The target is the energy transducer TonB from Prevotella histicola, possibly just one domain of it. The site combines a helix near the N-terminus, the loop that follows, and the strand and tail at the C-terminal end.

Target sequence: MPSYRGGYTTFLHDFSTNFQYSNQIDNNIQTNIVVQYVINKKGRLVGARIFNKEDKDLSCFDKAVLEALEKVQNWTPGEYHHKKVNVIIKQTIQIDMH

Starting antibody Fv: VH: EVQLLESGGGLVQPGGSLRLSCAASGITLSSGLKMYWVRQAPGKGLEWIGSIYLNEGSKTYYADSAKGRFTISRDNSKNTLYLQMNSLRAEDTAVYYCARGTSRTPGGLDLWGQGTLVTVSS VL: DIQMTQSPSSLSASVGDRVTITCQASESINSLFLAWYQQKPGKAPKLLIYRASNLESGVPSRFSGSGSGTDFTLTISSLQPEDFATYYCQQRLIFADSPVTFGGGTKVEIK

Every structure and binding effect described here is computed rather than measured. Numbering runs sequentially along each chain. Antibody residues are marked HC (heavy chain) or LC (light chain), and unmarked residues belong to the target. Each design is compared with the parent, meaning the best design so far.

HC G101L with LC F33A/A96K is predicted to be severely deleterious. No reliable pose emerges. In the parent, LC Phe33 packs against Met97, while HC Gly101 grazes His98 and LC Ala96 grazes Gln30, Gln94 and Asp96. Lost packing or crowding at the two small positions could be responsible.

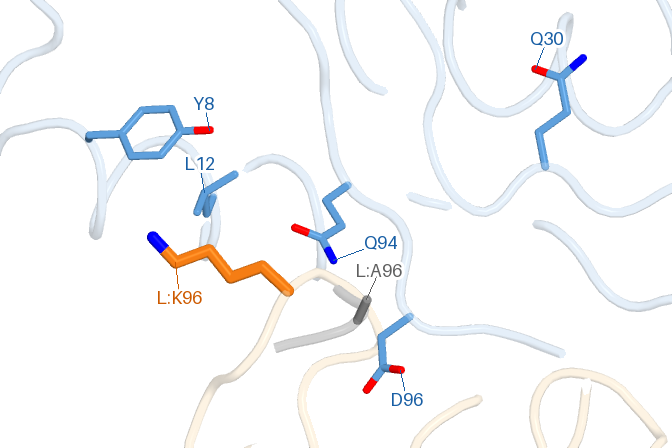
LC A96K near Gln30, Gln94 and Asp96, with the old side chain gray, the new one orange and target residues blue. Throughout, dashed lines are the polar contacts of just the one model drawn; the text goes by what most predictions agree on, which may be fewer bonds.

With HC T102V, the modelled interaction gets stronger. This CDR-H3 threonine only brushes Met97 and His98, and valine does the same while also brushing Asn28. HC Ser103 loses its hydrogen bond to the Ile25 backbone. Replacing a hydroxyl with a methyl may suit the surroundings, but the contacts do not explain the gain. This becomes the parent.

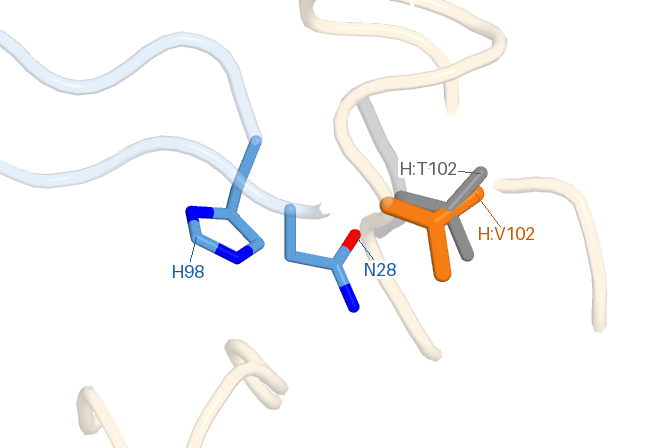
HC T102V beside Asn28 and His98.

LC L93Y/A96Y underperforms in silico. In CDR-L3, LC Leu93 packs on His13 and Ser16, whereas tyrosine keeps only His13. LC Tyr96 extends its packing to Ile95 and Asp96 and bonds to the Ile95 backbone, but gives up alanine's backbone pairing with Gln94. That pairing may be worth more than added bulk, though either substitution could be at fault.

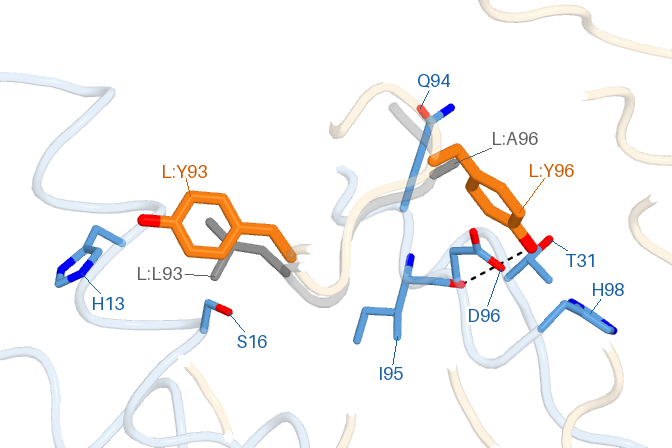
LC L93Y/A96Y with His13, Ser16, Gln94, Ile95 and Asp96.

HC R104W is predicted to diminish binding. The CDR-H3 arginine hardly reaches Ile25. With tryptophan, this position makes a backbone hydrogen bond to Gln24, and LC Arg51 gains contact with Ser22, so the contacts leave the decline unexplained.

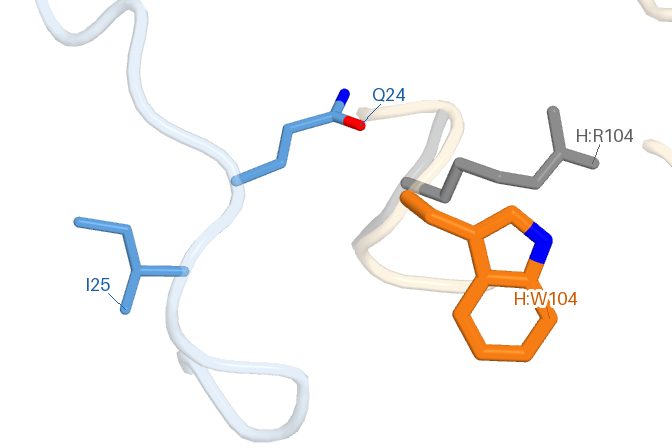
HC R104W next to Gln24 and Ile25.

HC G57D with LC I94V is predicted to be neutral, and the parent stays. HC position 57 has no stable target contact either way. LC Val94 loses isoleucine's reach to Met97 but keeps its packing on Phe15, Ser16, Phe19 and Ile95, along with its backbone bonds to Ser16 and Asp96. A slightly smaller branched hydrophobe apparently suffices.

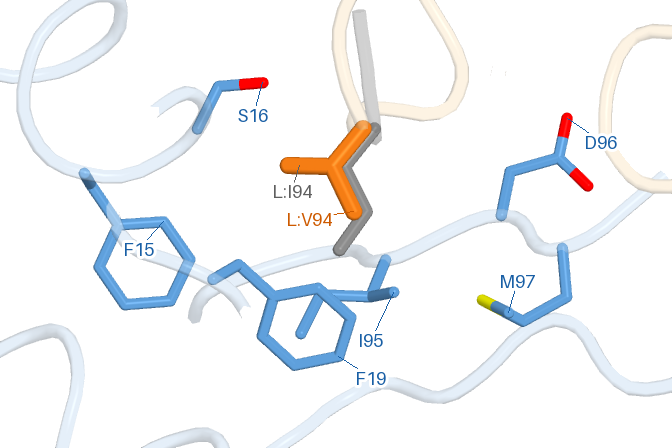
LC I94V among Phe15, Ser16, Phe19, Ile95, Asp96 and Met97.

For HC P106K with LC S28G/F95S, the modelled interaction gets much weaker. There is no dependable pose to inspect. In the parent, HC Pro106 packs on Met97, the LC Ser28 backbone bonds to His13, and LC Phe95 covers Leu12, Phe15, Ser16 and Ile93. Making two hydrophobic contacts polar at once is a plausible cause.

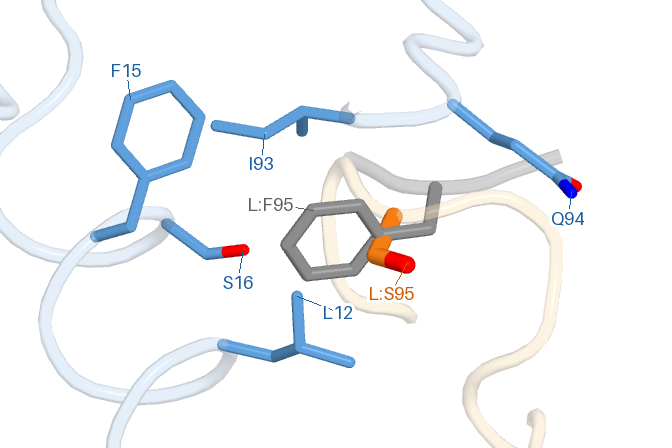
LC F95S facing Leu12, Phe15, Ser16 and Ile93.

LC N30T/F33V/F95Y is predicted to be harmful. LC Thr30 keeps asparagine's bond to the Phe19 backbone and packs there, but drops the bond to Ser16. LC Val33 no longer holds Met97. LC Tyr95 retains Leu12 and Ser16 while losing Phe15 and Ile93, perhaps because its hydroxyl fits that nonpolar patch poorly. New contacts elsewhere, including LC Glu27 with His13, evidently do not compensate.

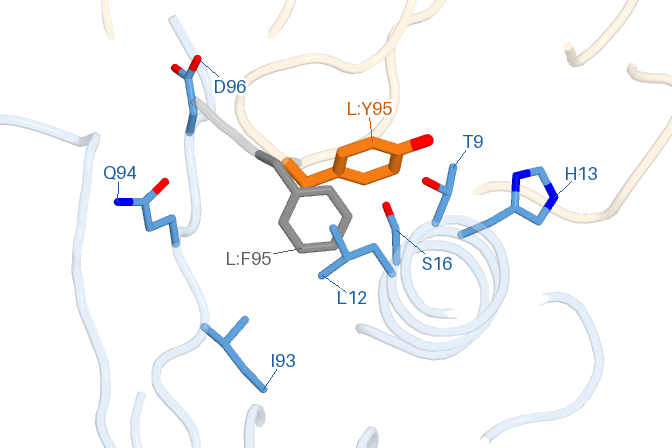
LC F95Y with Leu12, Ser16 and Ile93.

HC Y36F/G101L/G107Y underperforms badly in silico. The model cannot place it with confidence. Phenylalanine lacks the hydroxyl that HC Tyr36 uses to bond to the His98 backbone. Both glycines also lie by His98, with HC Gly107 pairing backbone to backbone, so large side chains may crowd the target's tail. G101L has now appeared in two steep declines, though never alone.

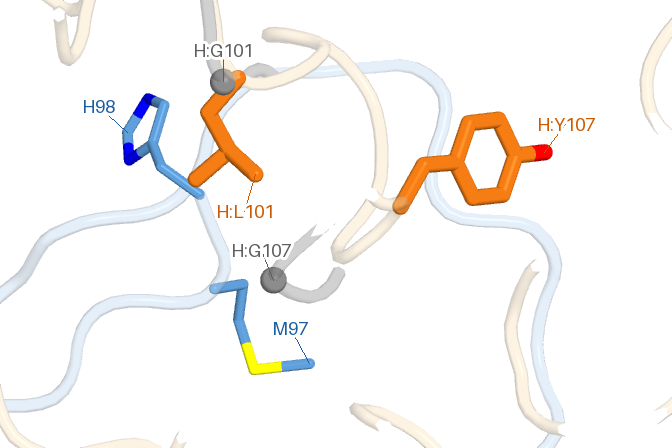
HC G101L/G107Y laid onto the parent's pose near Met97 and His98.

LC L32W makes the modelled interaction weaker. This CDR-L1 leucine bridges Phe19 and Met97, while tryptophan lies against Gln20, Tyr21 and Ser22 instead. The indole seems too large for leucine's niche and settles on a more polar stretch of loop.

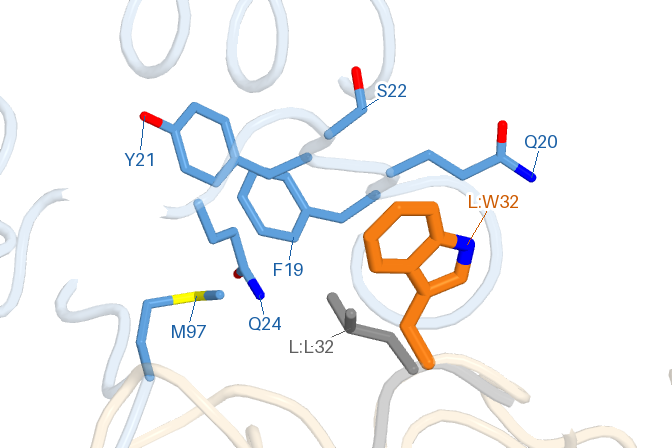
LC L32W with Phe19, Gln20, Tyr21, Ser22 and Met97.

LC L32R is predicted to diminish binding sharply. No convincing pose is found, and a charged side chain is presumably ill suited to the space between Phe19 and Met97. Taken with the tryptophan result, this suggests the position needs both modest size and nonpolar character.

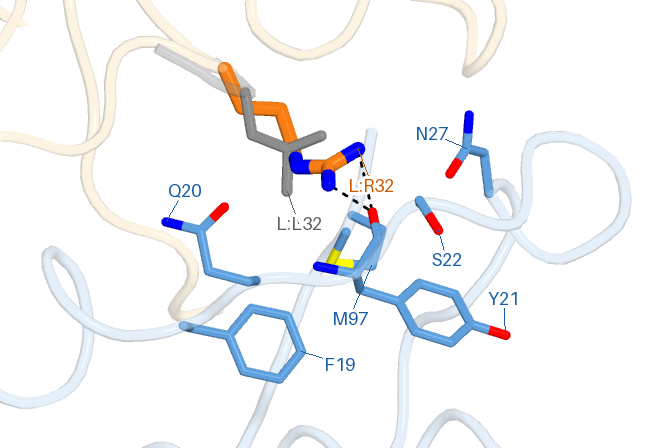
LC L32R near Phe19 and Met97.

HC G32D with LC L93W is predicted to be harmless but no better, so the parent is kept. HC Asp32 preserves glycine's backbone bond to His98 and loses the one to Asn28. LC Trp93 adds Leu12 to leucine's contacts with His13 and Ser16. A gain and a loss may be cancelling.

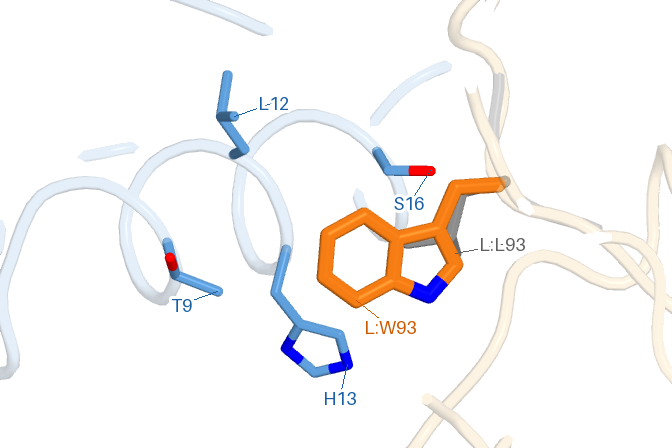
LC L93W against Thr9, Leu12, His13 and Ser16.

LC I94Q is predicted to be strongly deleterious. Glutamine keeps the backbone pairing with Asp96, still touches Ile95 and offers Ser16 a side-chain hydrogen bond. However, it loses isoleucine's backbone bond to Ser16 and its packing on Phe15, Phe19 and Met97, and neighboring LC Leu93 comes off the helix. A polar amide looks a poor substitute in this hydrophobic pocket, where valine was tolerated.

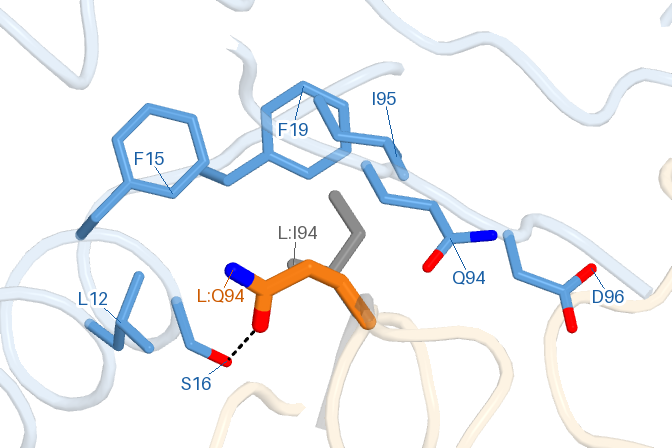
LC I94Q among Phe15, Ser16, Phe19, Ile95 and Asp96.

HC G57D with LC L93W/I94V outperforms the parent in silico. LC Trp93 now spreads over Thr9 and Leu12 as well as His13 and Ser16. LC Val94 again keeps the pocket contacts except Met97, and HC Asp57 stays clear of the target. Since G57D and I94V together were neutral, the broad indole on the helix is the likely source of the gain, at least in this background. All three substitutions carry forward.

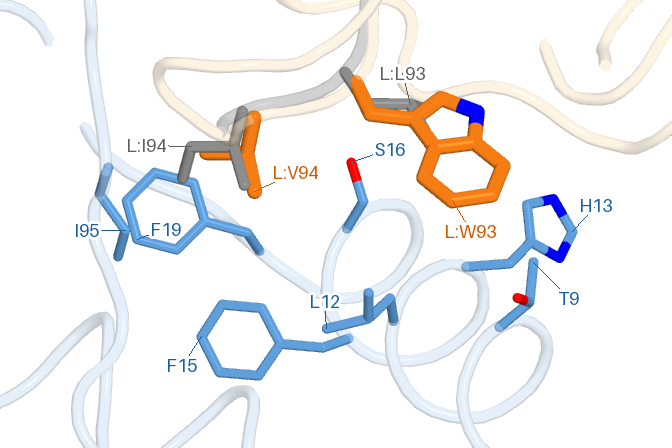
LC L93W/I94V with Thr9, Leu12, His13, Phe15, Ser16, Phe19 and Ile95.

The modelled interaction gets weaker with LC W93D. Aspartate trades all of tryptophan's helix packing for a hydrogen bond to Ser16, and LC Val94 loses its own backbone bond to that serine. This supports the idea that broad coverage matters more here than a polar contact.

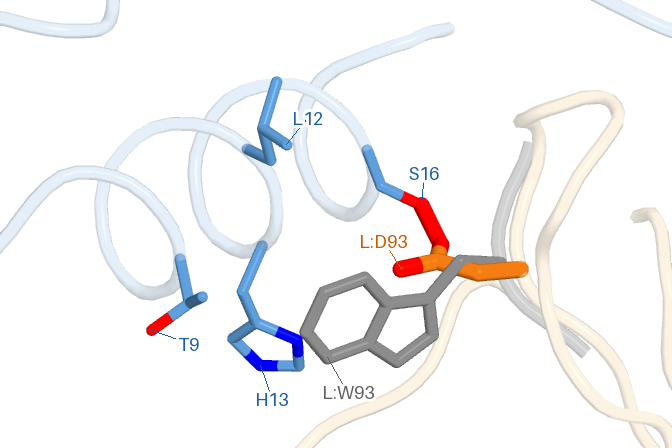
LC W93D beside Thr9, Leu12, His13 and Ser16.

HC K34R leaves predicted binding essentially unchanged. In CDR-H1, arginine reproduces lysine's salt bridge to Asp96 and its packing on Asp96 and His98. Either long, positive side chain appears to serve, and the parent keeps lysine.

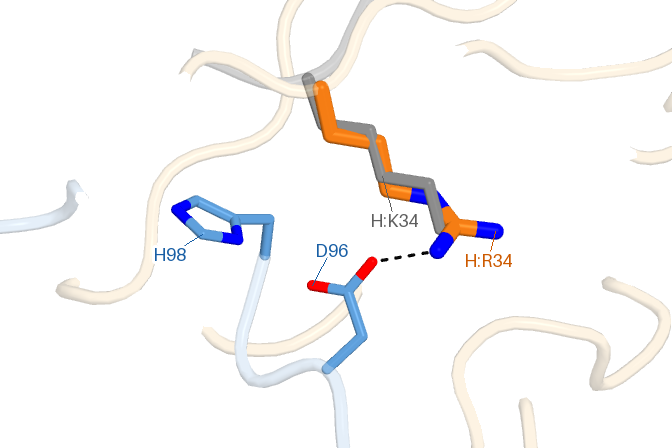
HC K34R with Asp96 and His98.

HC Y53L with LC I29V is predicted to boost binding. In CDR-H2, leucine keeps tyrosine's packing on Gln30 but lets go of His98. LC Val29 loses isoleucine's marginal contact with Thr17. The contacts give no clear reason for the improvement, and neither substitution can be credited alone. Both are kept.

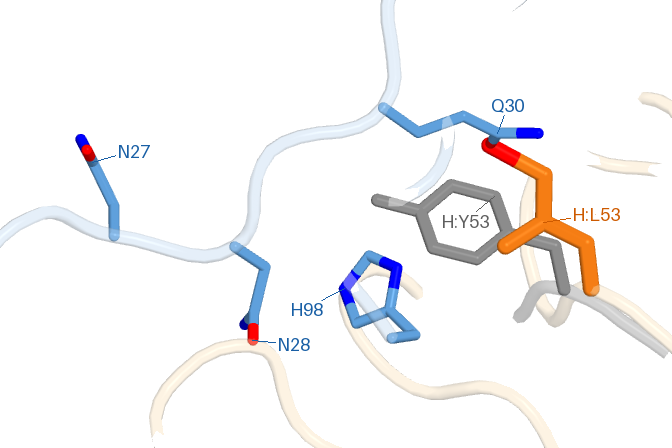
HC Y53L near Asn27, Asn28, Gln30 and His98.

The best design overall therefore carries HC Y53L/G57D/T102V and LC I29V/L93W/I94V. It far outperforms the starting antibody in silico, although its predicted interface is only moderately confident.

Final sequence: VH: EVQLLESGGGLVQPGGSLRLSCAASGITLSSGLKMYWVRQAPGKGLEWIGSILLNEDSKTYYADSAKGRFTISRDNSKNTLYLQMNSLRAEDTAVYYCARGVSRTPGGLDLWGQGTLVTVSS VL: DIQMTQSPSSLSASVGDRVTITCQASESVNSLFLAWYQQKPGKAPKLLIYRASNLESGVPSRFSGSGSGTDFTLTISSLQPEDFATYYCQQRWVFADSPVTFGGGTKVEIK

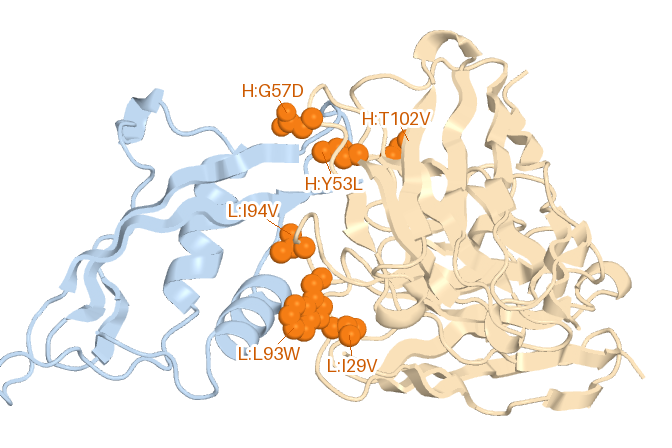
The final complex, with the target pale blue, the antibody pale orange and changed side chains as orange spheres.

For this target, the predictions favor a hydrophobic CDR-L3 bridging the helix and the C-terminal strand. That means tryptophan at LC 93 across Thr9, Leu12, His13 and Ser16, and valine or isoleucine at LC 94 against Phe15, Phe19 and Ile95. Leucine suits LC 32, between Phe19 and Met97, and lysine or arginine suits HC 34, opposite Asp96. Valine is preferred to threonine at HC 102.

On less direct evidence, they favor keeping LC Phe95 on Leu12, Phe15 and Ile93, LC Phe33 and HC Pro106 on Met97, and the hydrogen bonds from LC Asn30 and HC Tyr36 to the target backbone. They disfavor arginine or tryptophan at LC 32, aspartate at LC 93, glutamine at LC 94 and tryptophan at HC 104. Added bulk at LC 96, HC 101 and HC 107 also looks risky, though it was tested only in combinations.